Substitutions in a minibinder against a bacterial peptidase C39 domain-containing protein

The target is a bacterial peptidase C39 domain-containing protein.

Target sequence: MLLNKVPFYPQEDYQCGPASLAGVMNYWGVDIKPEDIAKEIYSSSARGTLDIDMLIYANKKGFHARQYAGNWEDLKTKIDGGYPLIVLVDYGFFVYRADHFMVVVGYNEDGVTVNSGKTGHAFIEKEKFLRSWGKANYWTLFIKK

Starting binder sequence: MEFRAYGLDKEEMRRKLPRALRYFREEGVEEVLILVDRDTEDVREVIRAARRRFPGIRIRYRQ

A model of the two together, with the target as the first chain:
Amino acid sequence: MLLNKVPFYPQEDYQCGPASLAGVMNYWGVDIKPEDIAKEIYSSSARGTLDIDMLIYANKKGFHARQYAGNWEDLKTKIDGGYPLIVLVDYGFFVYRADHFMVVVGYNEDGVTVNSGKTGHAFIEKEKFLRSWGKANYWTLFIKK
Amino acid sequence: MEFRAYGLDKEEMRRKLPRALRYFREEGVEEVLILVDRDTEDVREVIRAARRRFPGIRIRYRQ
């Protein structure tokens, strides 16, 4: 299953939150640029965007937004229903943390298709995806309207 | 409910934590866990202030 119409906004690592939000908001018909989102919610001390600020921003813009701990069955149900998902993954190793936001736009039995960083429609193998998502406690942002 | 404070300096935490706690209070959240990089005096000061301002929320923190 693939949601072709989610725009991809290529971004450096610090801007992955605003890029992910812009992709989903434009999918739902709101014309907004990653740069404008970052001006409101990017954190210079954290060198990134706080997960709660993404949720608050989406609700402020009139979307129905919800954060929760996701799972594979929920992901499939949401994508099948036409809902792309923003997820947080941790690409760190040992004690090193490397948080990254990306948009899940598709899946098959072998994994997920994502808009992430500088790569649109990147494929991530299921076991690898679930490991990195699990390190971020399966954090998921659902947005509709 | 969690508030991920990783990387925030004192000034940004003082500004962003109350805004998040107001949002959580409006949603009926009664417990918040704050995730920090280190247990410093700056973190403890910000959390003490948040506890005074939001008495209806049980605020905890950890590294």

All structures and binding effects described here are predicted by computation, not measured.

The first mutant carries F24Y. In the starting design, which serves as the initial reference, F24 lies in the binder's first helix and rests against target I52. The substitution is predicted to leave binding essentially unchanged, and the reference stays. Y24 keeps the I52 contact, and binder Y23 now also reaches that residue. The added hydroxyl finds no hydrogen-bonding partner on the target, which probably explains why it brings nothing.

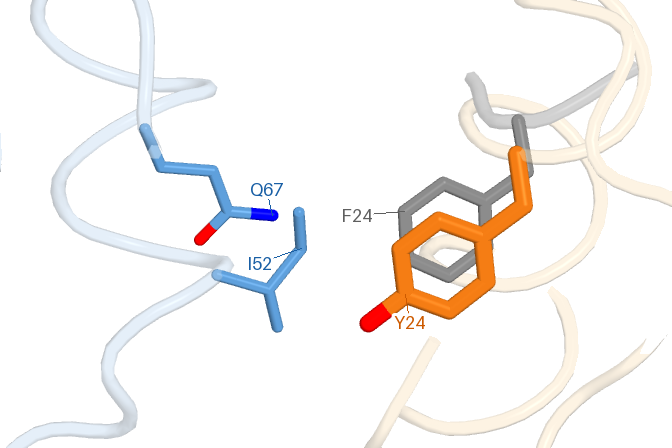
F24Y near target I52 and Q67, with the old side chain in gray, the new one in orange and target residues in blue. The close-ups each come from a single predicted structure, whose polar contacts are dashed; the text follows the consensus of the predictions, so the two can differ.

Y23S alters the neighboring helix position, where the tyrosine lies against target L55 and I56 and hydrogen-bonds to target N59. It is predicted to impair binding severely and is discarded. The mutant cannot be placed reliably on the target, so its contacts are unknown. Serine keeps a hydroxyl but is presumably too short to cover the hydrophobic side chains or reach N59.

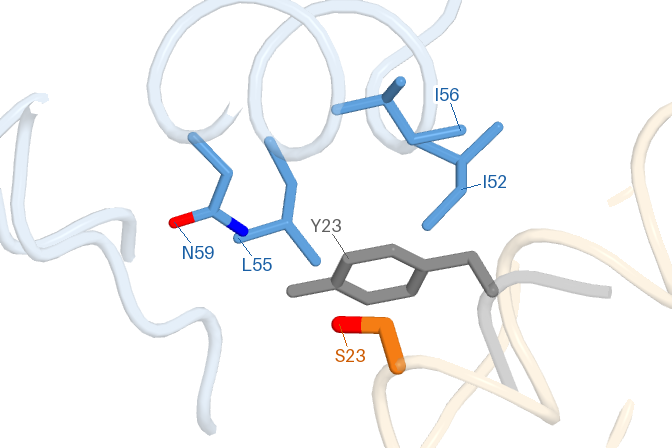
Y23S with target I52, L55, I56 and N59.

A5L changes a loop residue just after the binder's first strand, where alanine has no consistent contact with the target. This substitution is computed to be favorable, and the mutant becomes the reference. L5 itself only grazes target L50, and the more notable changes lie nearby. The backbones of binder E2 and R4 gain hydrogen bonds to target Q67 and D51, respectively. R4 also bonds to the backbone of target A136 and leaves the like-charged target R97, although it gives up a salt bridge to target D99. Binder E12 loses its bond to the backbone of target S45. The leucine may act indirectly, settling the strand into a better position.

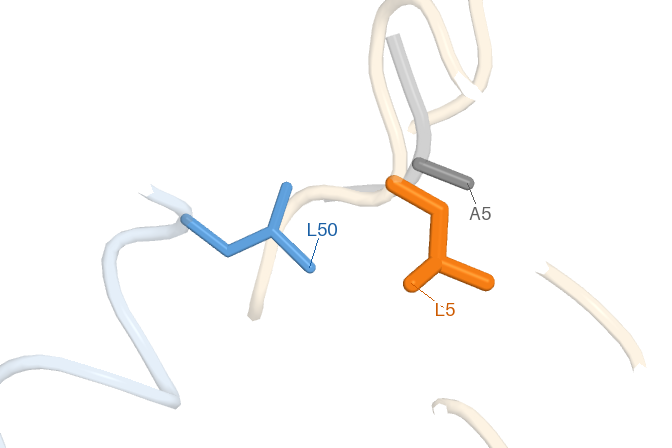
A5L beside target L50.

R4K is made on this new reference. The first-strand arginine forms a salt bridge and a backbone hydrogen bond with target D51, lies against D51 and target L88, and bonds to the backbone of target A136. Binding is predicted to weaken greatly, so arginine is retained. K4 preserves the contacts with D51 and L88 but loses the A136 bond, while binder E12 regains its bond to the target S45 backbone. Positive charge alone appears insufficient: the broad guanidinium group of arginine can serve several acceptors at once in a way that lysine's amine seems unable to match here.

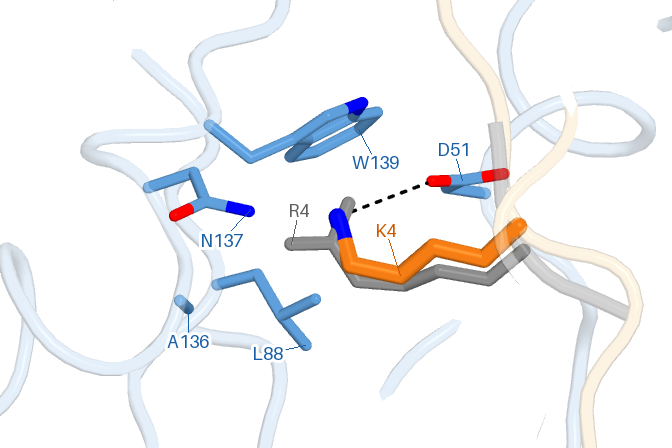
R4K among target D51, L88, A136, N137 and W139.

In the same strand, E2P replaces a glutamate that hydrogen-bonds to target N137 and, through its backbone, to target Q67. The change is predicted to be harmful and is not kept. P2 only brushes target D51 and Q67, and new contacts from binder M1 to target Y68, A69 and W139 do not compensate. Proline lacks both a backbone NH and a polar side chain, and it fits poorly in strands, any of which could contribute to the loss.

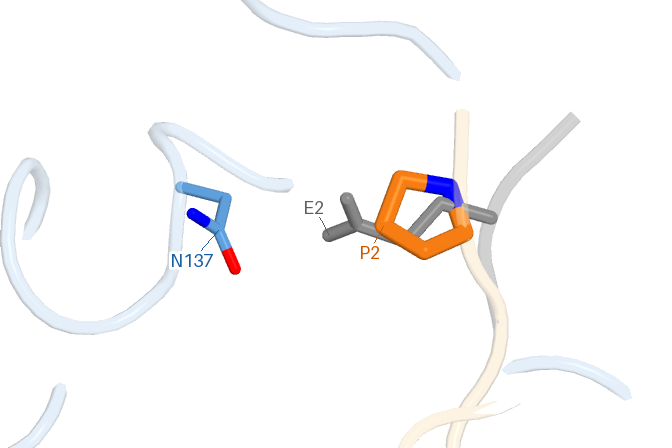
E2P next to target N137.

Y23S is then tested in the A5L background, where Y23 still contacts target L55 and I56 and bonds to target N59. It is again computed to be strongly unfavorable, and the reference stands. As before, no dependable binding arrangement emerges. The improvement around the strand does not seem to make this helix contact dispensable.

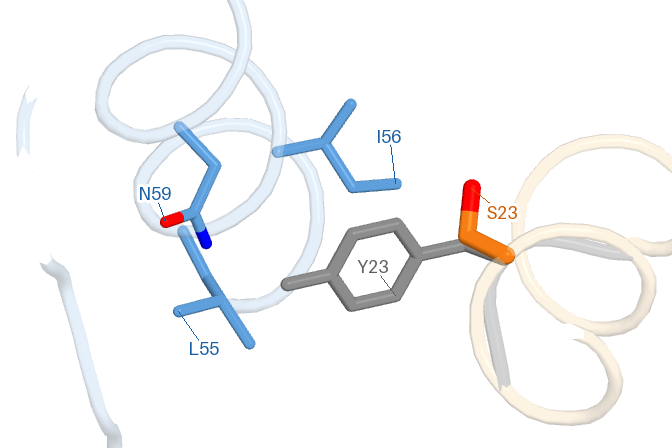
Y23S superposed on the reference pose, with target L55, I56 and N59.

Y6F removes the hydroxyl from a binder loop tyrosine that leans on target R97. This is predicted to be harmless but offers no clear gain, so tyrosine stays. F6 makes the same contact with R97, suggesting that the hydroxyl contributes little.

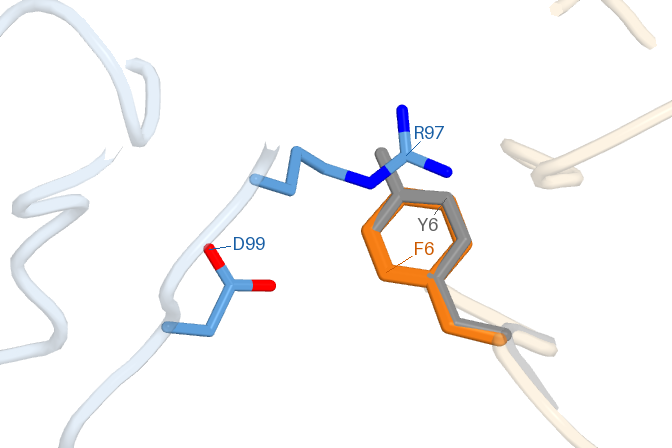
Y6F with target R97 and D99.

Y6L replaces the same R97-facing ring with a branched aliphatic side chain. A large loss of binding is predicted, and the mutant is set aside. L6 still touches target R97, so the mere presence of a contact does not explain the result. Taken with Y6F, it suggests that an aromatic face is needed, perhaps for a cation–π interaction with the arginine that leucine cannot provide.

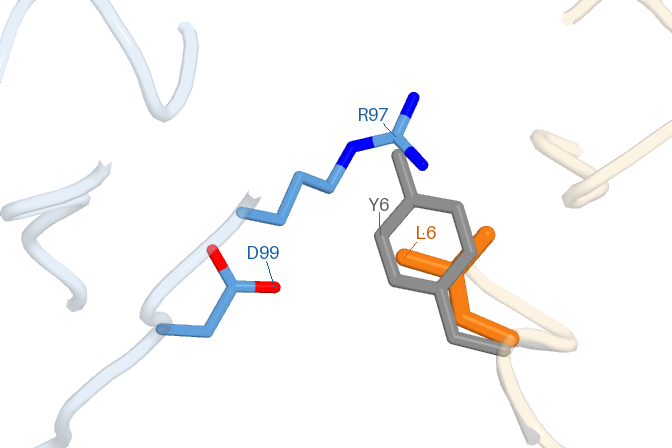
Y6L with target R97 and D99.

G7D adds an acidic side chain at the adjacent loop position, where glycine makes only glancing contact with target S45 and A46. The substitution is predicted to impair binding, and glycine is kept. Yet D7 forms a salt bridge with target R97, sits against A46 and makes a main-chain hydrogen bond with it. These gains do not account for the outcome. The loop may need a backbone conformation that favors glycine, or stripping water from the carboxylate may cost more than the new bonds return.

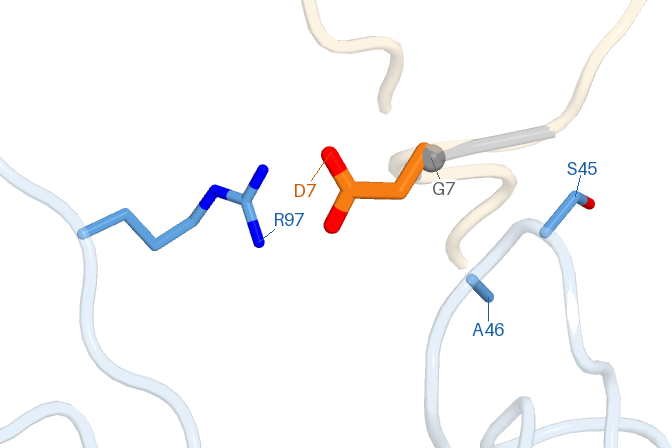
G7D with target S45, A46 and R97.

L8D puts a charge in place of the binder loop leucine that lies against target L50. It is computed to be unfavorable and is not carried forward. D8 has no persistent target contact, and the binder shifts. Binder R15 now meets L50, and binder E12 and K16 form salt bridges with target R97 and D51, respectively. However, the hydrogen bonds from binder E2 to target N137 and from the binder R4 backbone to D51 disappear. The hydrophobic pairing with L50 probably helps hold the binder in register.

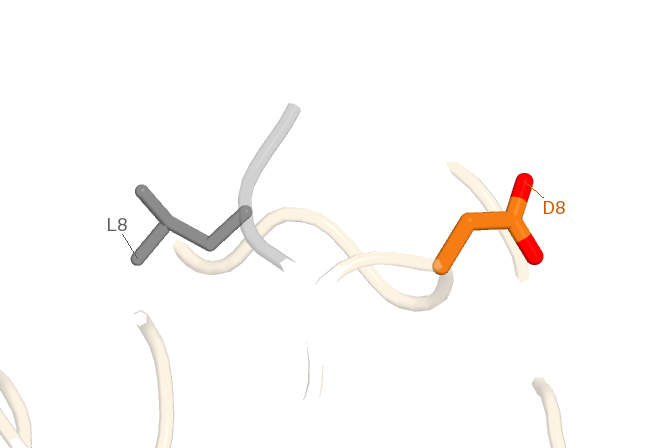
L8D, with the reference binder superposed on the mutant's pose and no target residue near enough to draw.

F3E changes the first-strand phenylalanine that contacts target I52. The mutant is predicted to bind far more weakly, leaving the reference in place. E3 no longer meets I52 and only skims target Q67. The binder moves, and the backbones of its E2 and R4 lose their bonds to target Q67 and D51. Binder K16 picks up contacts with target D51 and I52, and binder R19 pairs with target D53, but these do not repair the loss. A carboxylate is a poor partner for isoleucine, and the phenyl ring likely anchors the whole strand.

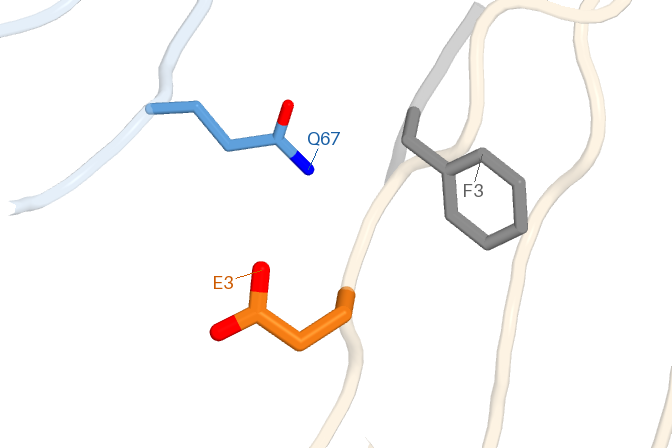
F3E near target Q67, with the reference binder superposed on the mutant's pose.

R62L lies in the binder's third strand, where arginine makes marginal contact with target N137. The predicted effect on binding is negligible, and R62 remains. L62 has no regular contact with the target, consistent with a peripheral position where charge matters little.

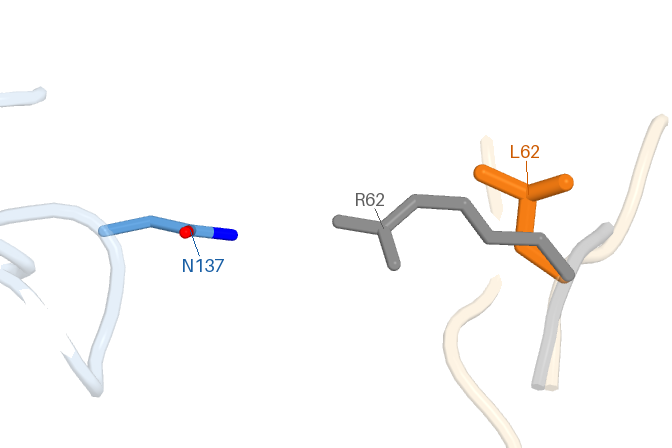
R62L near target N137.

E12Y replaces a glutamate in the binder's first helix that hydrogen-bonds to target S43 and S45. It is predicted to be very harmful and is dropped. The mutant yields no trustworthy pose, so any explanation is tentative. A carboxylate is well suited to accepting bonds from neighboring serines, whereas a bulky tyrosine may both lose these bonds and crowd the target loop.

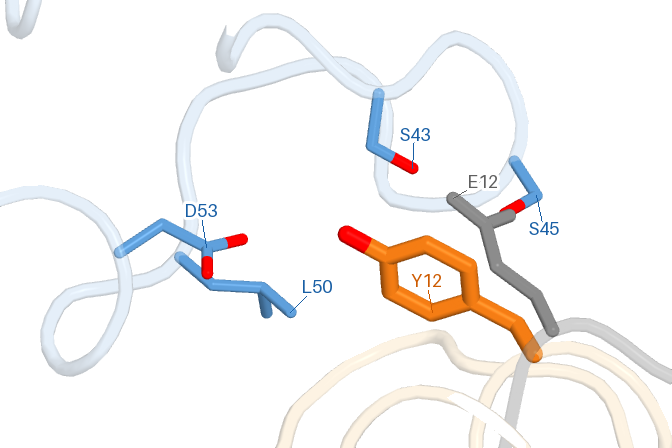
E12Y with target S43, S45, L50 and D53.

Farther along that helix, A20Y enlarges an alanine that touches target I52. The substitution is predicted to strengthen binding, and this mutant, A5L/A20Y, becomes the reference. Y20 retains the I52 contact, extends to target L50, D53 and I56, and hydrogen-bonds to D53. Binder K16 gives up its contact with L50. The alanine apparently left unused space, which tyrosine can fill with a ring for the hydrophobic side chains and a hydroxyl for the aspartate.

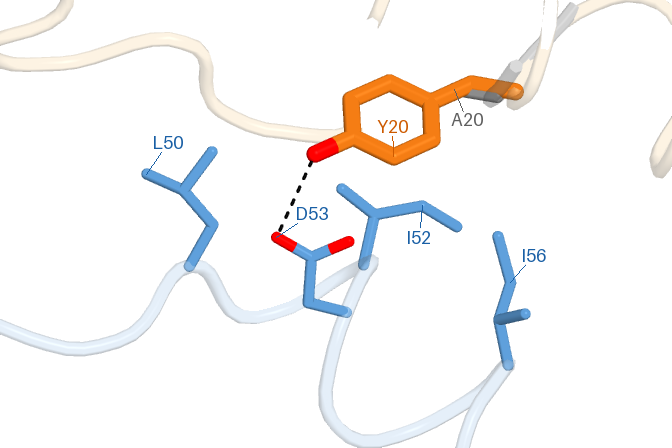
A20Y with target L50, I52, D53 and I56.

One helical turn away, F24L is made on that reference, in which F24 still rests against target I52. It is predicted to be helpful and is adopted, giving A5L/A20Y/F24L. L24 contacts the same residue, so the contacts alone do not explain the gain. Since tyrosine was neutral here in the starting design, a smaller aliphatic side chain may simply fit better than either ring. Its higher helix propensity or the nearby binder Y20 could also play a part, but F24L is not tested without Y20.

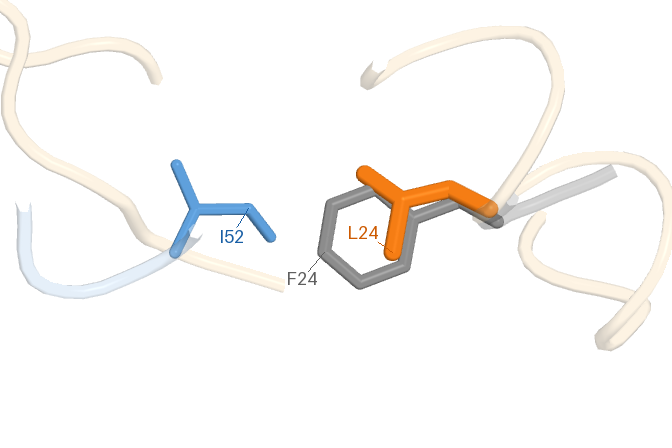
F24L beside target I52.

R4H changes the strand arginine that, in this reference too, engages target D51, L88 and the A136 backbone. Binding is predicted to suffer greatly, and arginine is kept. H4 hydrogen-bonds to D51 and retains the backbone bond, but the salt bridge and the L88 and A136 contacts are gone. The salt bridge between binder D37 and target R97 is also lost. Histidine is shorter and mostly uncharged at neutral pH. Both it and lysine miss the A136 bond, which suggests that arginine's reach and hydrogen-bonding geometry are important.

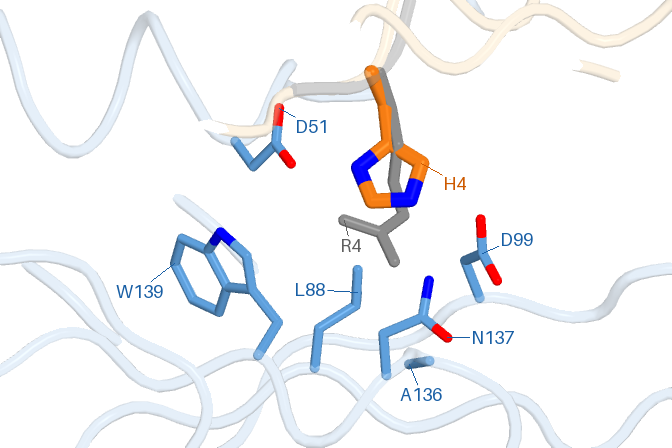
R4H among target D51, L88, D99, A136, N137 and W139.

The best design overall is A5L/A20Y/F24L. It is predicted to bind much better than the starting design, and its interface is modelled with confidence.

Final binder sequence: MEFRLYGLDKEEMRRKLPRYLRYLREEGVEEVLILVDRDTEDVREVIRAARRRFPGIRIRYRQ

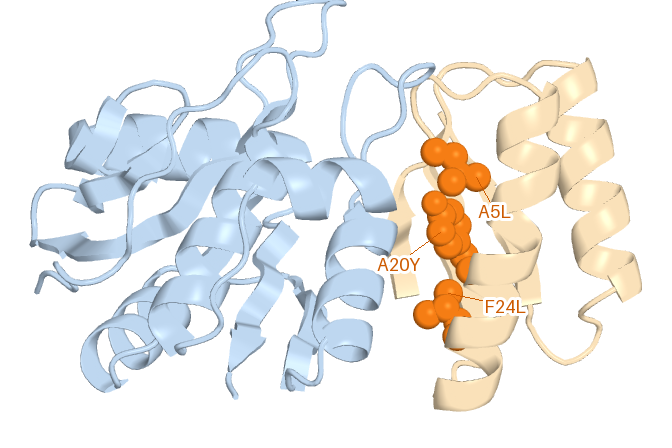
The final complex, with the target in pale blue, the binder in pale orange and the side chains that differ from the start as orange spheres.

The predictions favor a binder that covers the hydrophobic surface formed by target L50, I52 and I56 and satisfies the polar groups around it. On the binder, this means phenylalanine at position 3 and leucine at 24 against target I52, leucine at 8 against target L50, and tyrosines at 20 and 23, whose rings cover the surface while their hydroxyls can bond to target D53 and N59. Leucine at binder position 5 seems to help by positioning the first strand.

The favored polar contacts come from arginine at binder position 4, for target D51 and the A136 backbone, and from glutamates at 2, for target Q67 and N137, and at 12, for target S43 and S45. Binder position 6 prefers an aromatic ring against target R97, with or without a hydroxyl. Binder K16 and D37 form salt bridges with target D53 and R97, though neither is tested by substitution, and binder position 62 appears tolerant.

The predictions argue against acidic residues at binder positions 3, 7 and 8, proline at 2, lysine or histidine at 4, leucine at 6, tyrosine at 12 and serine at 23. New salt bridges do not rescue the mutants that gain them, whereas a side chain that fills open space with matching chemistry, as Y20 does, is predicted to improve binding.